# Side-chain recognition at the surface of a bacterial tyrosine phosphatase

The target was a protein-tyrosine-phosphatase from Xanthomonadaceae.

Target sequence: MTHRLLIVCKGNICRSPMAEAIVRARLLRPGMQVASAGLAAMRGFPIDPKAQAALAAHGYDGSDHIARQATKVLMQQSDLVLAMEQRQVAAVLALCPTLRGRVCMLSHWQDGSDIEDPYGRDQRAFDIAFERIESCIRDWRTKL

Starting minibinder sequence: NKLERIIEEGKKFLKLAEKDEEVLDKLENYSEDFQKFFFDIMGSTKEELKELKKKDPKYFKRMMEGFKFQIEELDEANQ

Modelled complex:
């Protein structure tokens, strides 16, 4: 049973804040914590406006989010780390080898494919990323 | 060098942004390197940022604070 879930992406302004907001709304239980961070974080930035728009359209909210770096300490304190891309899984393991077996793709229970970075693209790219992220998170409901 | 120019222009732009409601239109007065850096970092076009500023000026200010943080981080790393 997962108590501390960390969701990572690159910048922590698009994909991982959307995932965090969805998990917090749908999957949180007493004693469980969810957070997000970036492997090359846009520290100090709020969630991307187009990511927030995608969340809001479906009843979620990420407006309090501030991007932060995925540090070794934060990752080591986590029971499970979920990433958007296979190269991000590899980067987490390179930084924290002790996380072996506790890091995987958000898409693990589907096809295990990368969730593309919508950053710098139009609203449709964000909506597609949102839909994929929400779909993946539904499959995590019975695994956390 | 290119990094130092971006930092210097970023500081100037941020000062102007504190008091000029039309600061986004003034970006054309900055180097092409700074303009590219600014829009890449903001993840938005000029038109999108102008719309954001009109529609949600508080959110736009938070975005500008994020940009300020990034300039300050570059400045510290460059020293």
């Amino acid at each position: 049973m997962t108590h501390r879930l960390l969701i990572v992406c690159k910048g922590n302004i698009c994909r991982s804040p959307m995932a965090e907001a969805i998990v917090r709304a749908r999957l949180l239980r007493p004693g469980m914590q969810v957070a997000s961070a970036g492997l090359a974080a846009m520290r100090g930035f709020p969630i991307d406006p187009k990511a927030q728009a995608a969340l809001a359209a479906h009843g979620y909210d990420g407006s309090d989010h501030i991007a932060r770096q995925a540090t070794k300490v934060l990752m080591q304190q986590s029971d499970l780390v979920l990433a958007m891309e296979q190269r991000q899984v590899a980067a987490v393991l390179a930084l924290c080898p002790t996380l072996r077996g506790r890091v995987c793709m958000l898409s693990h229970w589907q096809d295990g494919s990368d969730i593309e970075d919508p950053y710098g693209r139009d609203q449709r790219a964000f909506d597609i990323a949102f839909e994929r992220i929400e779909s993946c998170i539904r499959d995590w409901r019975t695994k956390l | 060098n290119k990094l130092e120019r971006i930092i210097e222009e970023g500081k100037k732009f941020l000062k102007l942004a504190e008091k000029d409601e039309e600061v986004l239109d003034k970006l054309e007065n900055y180097s092409e390197d700074f303009q590219k850096f600014f829009f890449d970092i903001m993840g938005s076009t000029k038109e999108e940022l102008k719309e954001l500023k009109k529609k949600d000026p508080k959110y736009f200010k938070r975005m500008m604070e994020g940009f300020k943080f990034q300039i300050e981080e570059l400045d510290e790393a460059n020293q």

All structures and all gains or losses in binding described here were computed rather than measured.

## Trial 1: R62→Q

In the starting design, the first template, binder R62 on helix 5 lay against target P46 and hydrogen-bonded to the backbone of target S63 and H65. Carrying R62→Q, the design was predicted to be a far weaker binder than the template. It could not be placed reliably on the target. Glutamine, shorter and uncharged, probably could not reproduce arginine's hydrogen bonds.

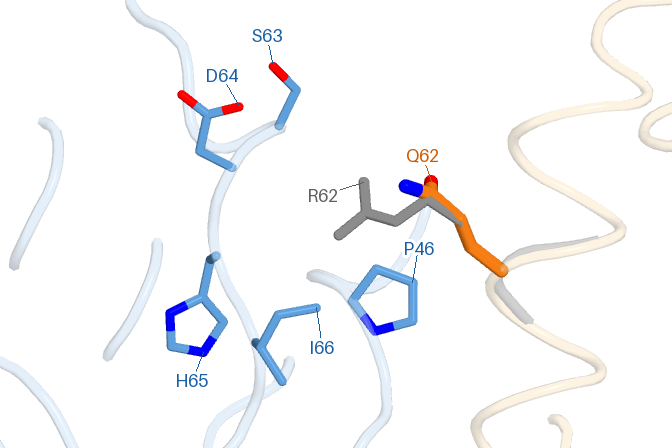
R62→Q, with the old side chain gray, the new one orange, and target P46 and S63 to I66 blue. Here and below, any dashes link polar atoms that lie close in one sampled model; only those that persist from model to model count as bonds in the text.

## Trial 2: I41→V

Binder I41, on helix 3, touched target M42 and F45, and its backbone hydrogen-bonded to target Y119. The I41→V variant was expected to lose affinity. No dependable complex emerged, but valine, one carbon smaller, may have fallen short of the target's surface.

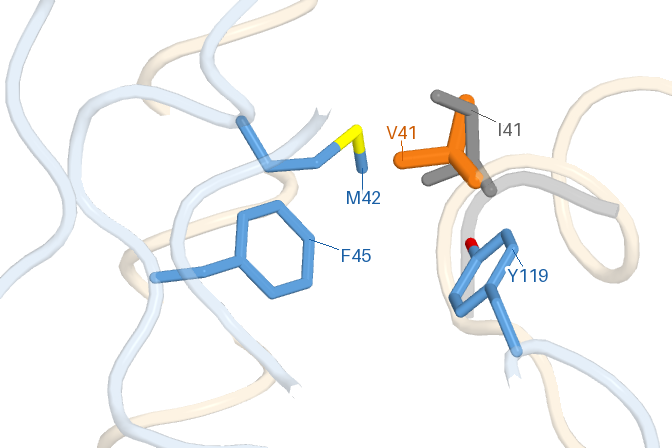
I41→V beside target M42, F45 and Y119.

## Trial 3: I41→R

The same isoleucine, in contact with target M42, F45 and Y119, next became arginine. The prediction flagged I41→R as tighter than the template, and the change was carried forward. In this model the arginine rested only on target M42. Its long aliphatic stem could suit methionine, but the contacts did not explain the gain.

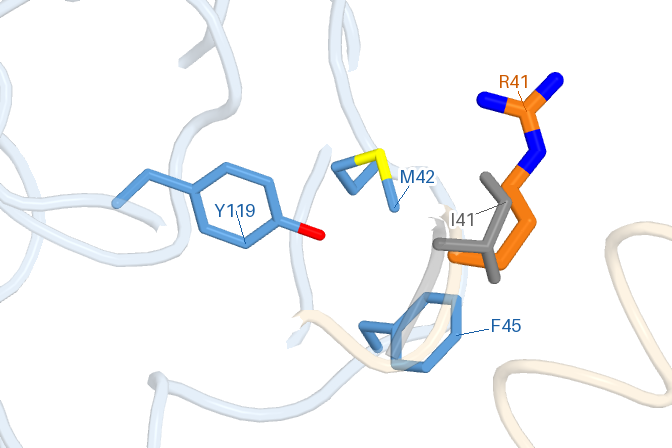
I41→R beside target M42, F45 and Y119.

## Trial 4: F69→W

Binder F69, on helix 5, lay over target loop residues R43 and G44. For F69→W, the computed effect on binding was a large decrease. The variant had no trustworthy placement, perhaps because the fused rings were too bulky so near the loop.

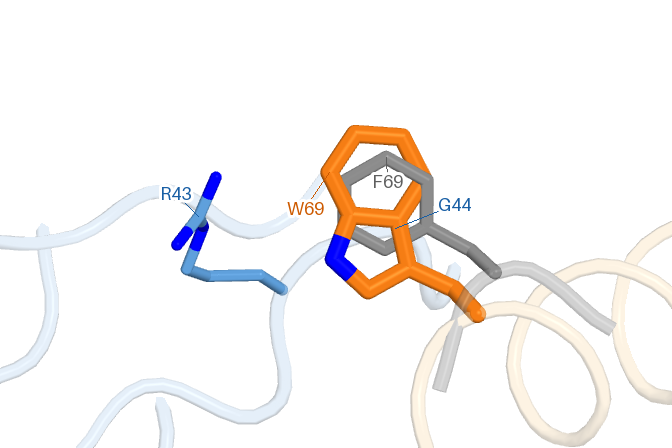
F69→W with target R43 and G44.

## Trial 5: G66→V

Binder G66, also on helix 5, only grazed target R43, G44 and F45. The binder with G66→V was predicted to underperform the template by a wide margin, and its position became uncertain. Glycine probably left room for the target loop to approach the helix, room that a branched side chain would fill. A residue with little contact can matter through its small size.

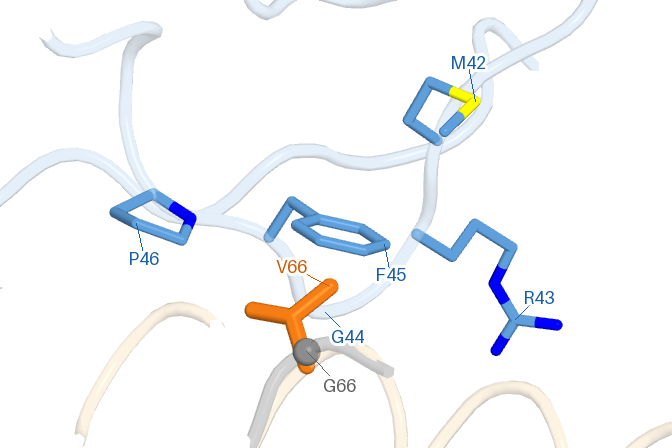
G66→V, with the variant laid onto the earlier design's pose, beside target M42 to P46.

## Trial 6: R62→L/E73→Q

On binder helix 5, R62 met target P46 and the backbone of S63, while E73 formed a salt bridge with target R43. According to the prediction, the R62→L/E73→Q variant bound far worse than the template. No reliable arrangement was found. Leucine's side chain cannot donate hydrogen bonds, and glutamine lacks the charge for a salt bridge, so either loss, or both, could have been responsible.

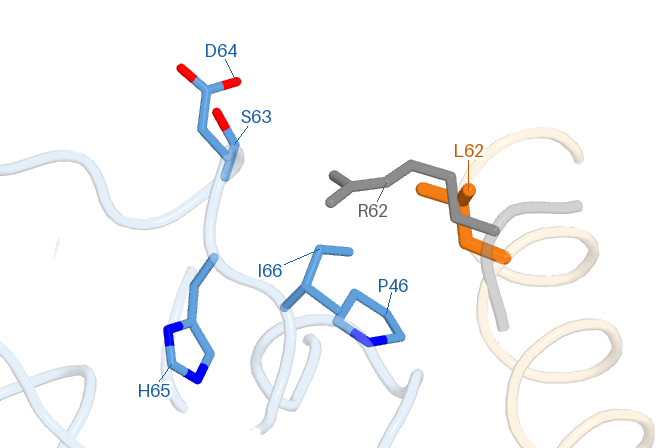
R62→L with target P46 and S63 to I66.

## Trial 7: E48→Q/Q70→E

Binder E48, on helix 4, paired with target K50. Binder Q70, on helix 5, touched target F45 and hydrogen-bonded to the backbone of target R43. Carrying E48→Q/Q70→E, the design was modelled as a much weaker binder, without a well-defined complex. One change removed a complementary charge, and the other removed an amide that may have donated a hydrogen bond. Their effects could not be separated.

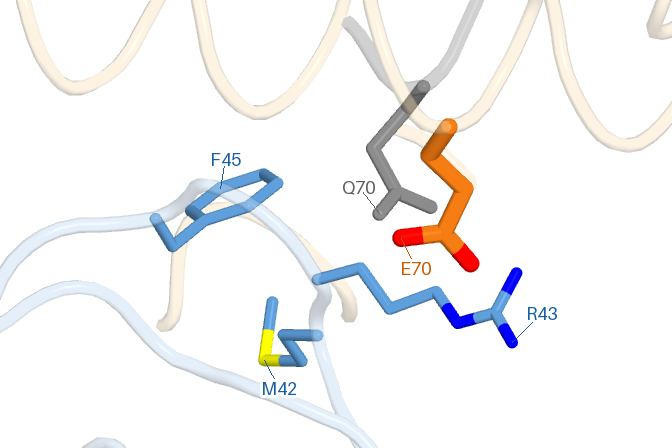
Q70→E with target M42, R43 and F45.

## Trial 8: Y59→F

Binder Y59, on helix 5, contacted target P46, P49 and Q52 and hydrogen-bonded to the backbone of target I47. The Y59→F variant was expected to gain affinity and became the template. Phenylalanine nestled against target P46, I47 and P49. This largely nonpolar patch seemed to prefer a plain ring, possibly because the hydroxyl's hydrogen bond had not repaid the cost of leaving water.

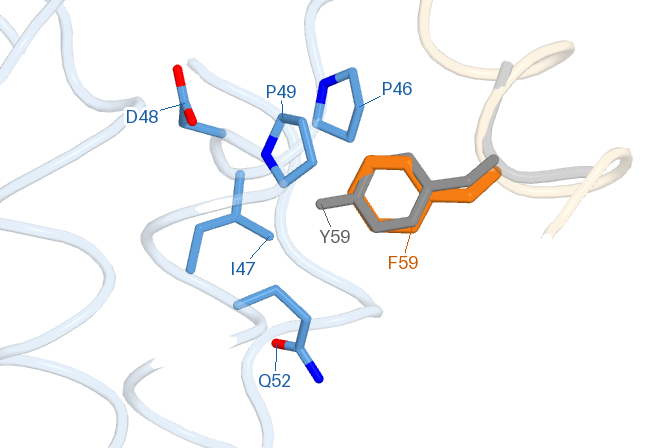
Y59→F with target P46 to P49 and Q52.

## Trial 9: G43→P/F69→Y

Binder G43, in the loop between helices 3 and 4, only brushed target K50, Y119 and G120, while binder F69 covered target R43 and G44. The calculation marked G43→P/F69→Y as tighter than the template, and both changes were kept.

Proline settled against target I13, F45 and Y119, and tyrosine retained phenylalanine's partners. Binder D40 lost its backbone hydrogen bond to target Y119, and binder R41 lost its contacts with the target. Proline may have added nonpolar surface and stiffened the loop, but neither change was tested alone.

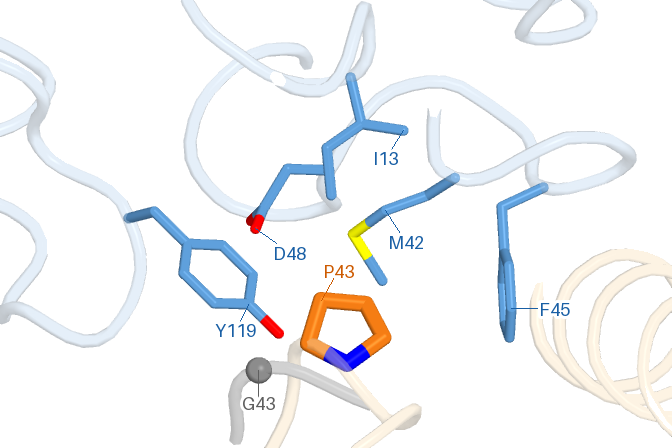
G43→P with target I13, M42, F45, D48 and Y119.

## Trial 10: E73→W

Binder E73 still formed its salt bridge with target R43. The predicted effect of E73→W was a large decrease in binding. Tryptophan lay against the arginine, and binder P43 lost touch with target Y119. Aromatic contact was apparently a poor substitute for an opposite charge.

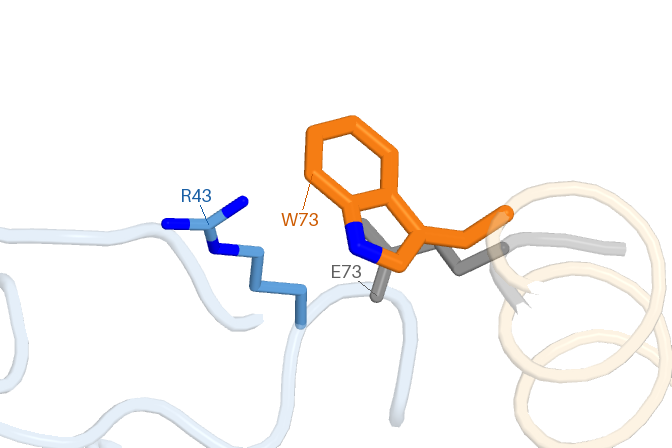
E73→W beside target R43.

## Trial 11: L52→I

Binder L52, on helix 4, made only glancing contact with target P49. The binder with L52→I fell far below the template in predicted affinity. Isoleucine met that proline more fully, but binder F59 lost contact with target Q52, as did binder M63 with target P46. Branching nearer the backbone may have disturbed the seating of neighbouring helix 5.

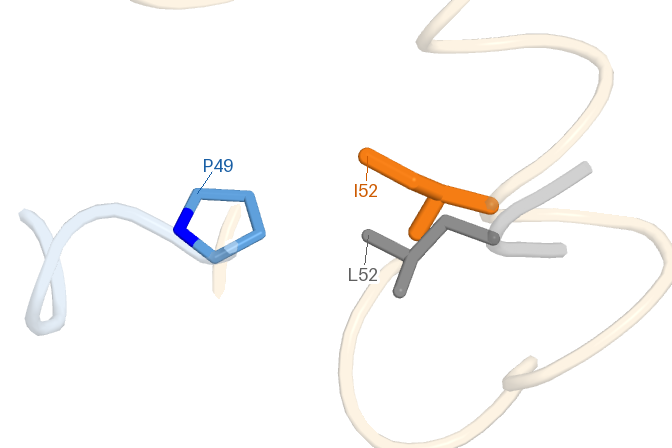
L52→I beside target P49.

## Trial 12: F67→M

Binder F67, on helix 5, scarcely reached target F45. According to the prediction, the F67→M variant bound better than the template, which it replaced. Methionine now lay against target F45, while binder P43 exchanged contact with target Y119 for target M42. A flexible chain could probably follow the target's ring more closely than a rigid phenyl group had.

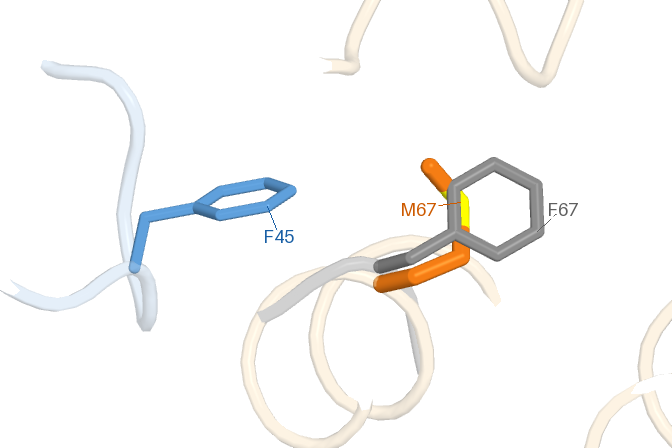
F67→M beside target F45.

## Trial 13: P43→E

Binder P43 sat against target I13, M42 and F45. Carrying P43→E, the design was computed to be a far weaker binder. Glutamate instead met target Y119 and G120, hydrogen-bonded to the latter's backbone, and came close to target D48. Binder R41 and Y69 gained contacts, while binder F59 parted from target Q52. Repulsion between the carboxylates and the loss of proline's nonpolar fit probably outweighed the additions.

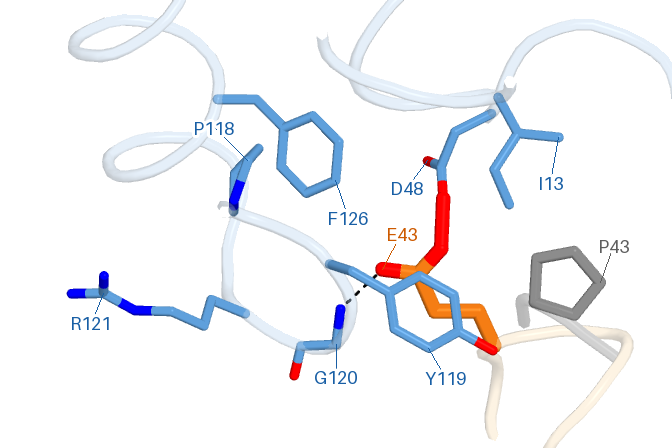
P43→E with target residues including I13, D48, Y119 and G120.

## Trial 14: E48→R

Binder E48 formed a salt bridge with target K50. The E48→R variant was expected to lose affinity. Arginine put a positive charge near the lysine, while binder M63 shifted from target P49 to F45 and binder P43 regained target Y119. The switch from attraction to repulsion was the likeliest cause.

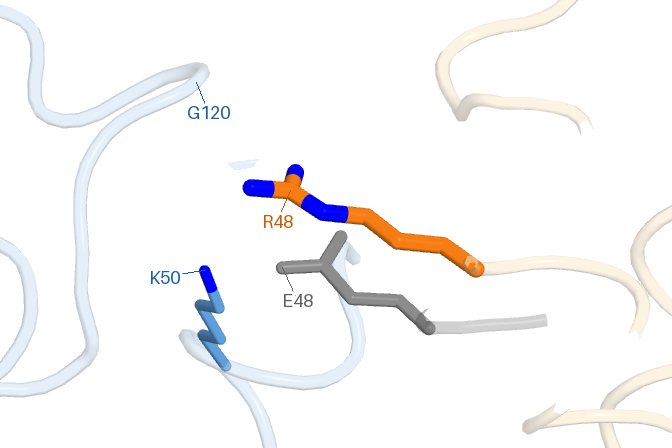
E48→R with target K50 and G120.

## Trial 15: M67→V

Binder M67 rested on target F45. The prediction flagged M67→V as looser than the template. Valine still touched that ring, as binder R41 now did, and binder P43 traded target M42 for Y119. These contacts did not clearly explain the loss, though a short, β-branched residue may have suited both ring and helix less well.

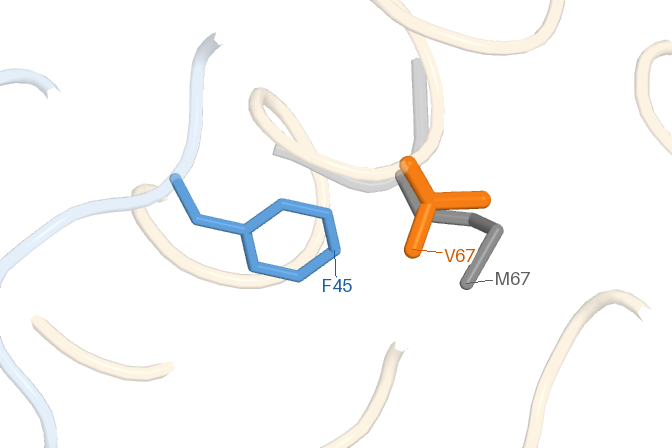
M67→V beside target F45.

## Trial 16: F59→W

Binder F59 contacted target P46, I47, P49 and Q52. For F59→W, the computed result was a large decrease in binding. Tryptophan kept the first three partners and reached target S63 instead of Q52, while binder M63 lost target P49. The larger ring probably crowded a patch that phenylalanine already fitted.

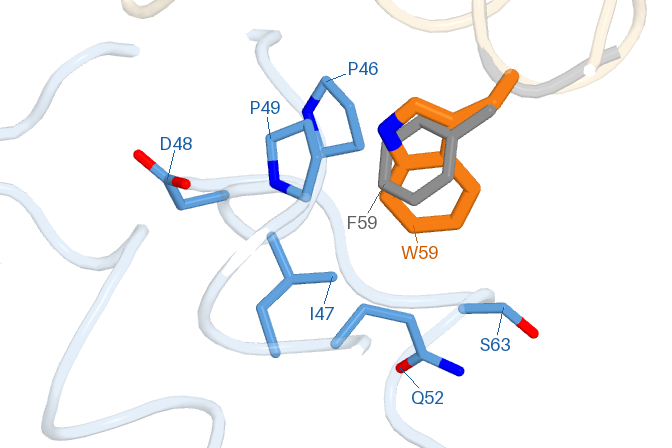
F59→W with target P46 to P49, Q52 and S63.

## What the target asked of a binder

The best design was the template from trial 12, carrying I41→R/G43→P/Y59→F/F67→M/F69→Y. It had a confidently modelled interface and was predicted to bind far better than the starting design.

Final sequence: NKLERIIEEGKKFLKLAEKDEEVLDKLENYSEDFQKFFFDRMPSTKEELKELKKKDPKFFKRMMEGMKYQIEELDEANQ

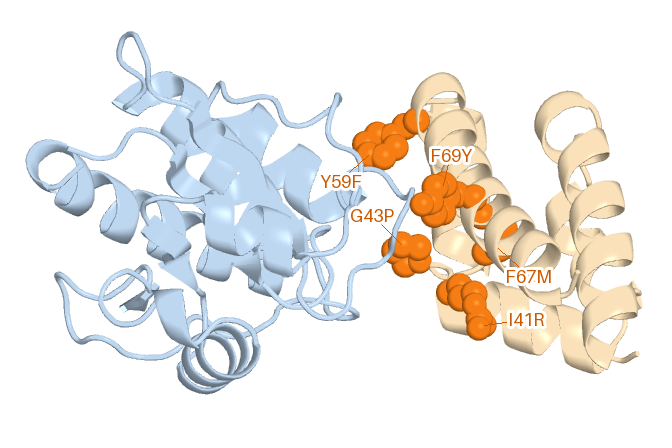
The final complex, with the target pale blue, the binder pale orange, and side chains that differ from the start as orange spheres.

The predictions favored a close nonpolar fit along the target stretch from M42 to P49, supplied mostly by binder helix 5. On the binder, this meant phenylalanine at 59, flexible methionine at 67, glycine at 66 and leucine at 52, with loop proline 43 and tyrosine 69 favored as a pair. Binder M42 and M63 also made contact but were never varied. Arginine was preferred at 41, although it lay outside the final interface.

Around this centre, the predictions favored keeping binder R62 and Q70 for hydrogen bonds to the target backbone, though Q70 was never changed alone. They also favored binder glutamates 48 and 73, opposite target K50 and R43 respectively. They disfavored tryptophan at binder positions 59, 69 and 73, β-branched replacements at 41, 52, 66 and 67, and like charges beside target D48 or K50.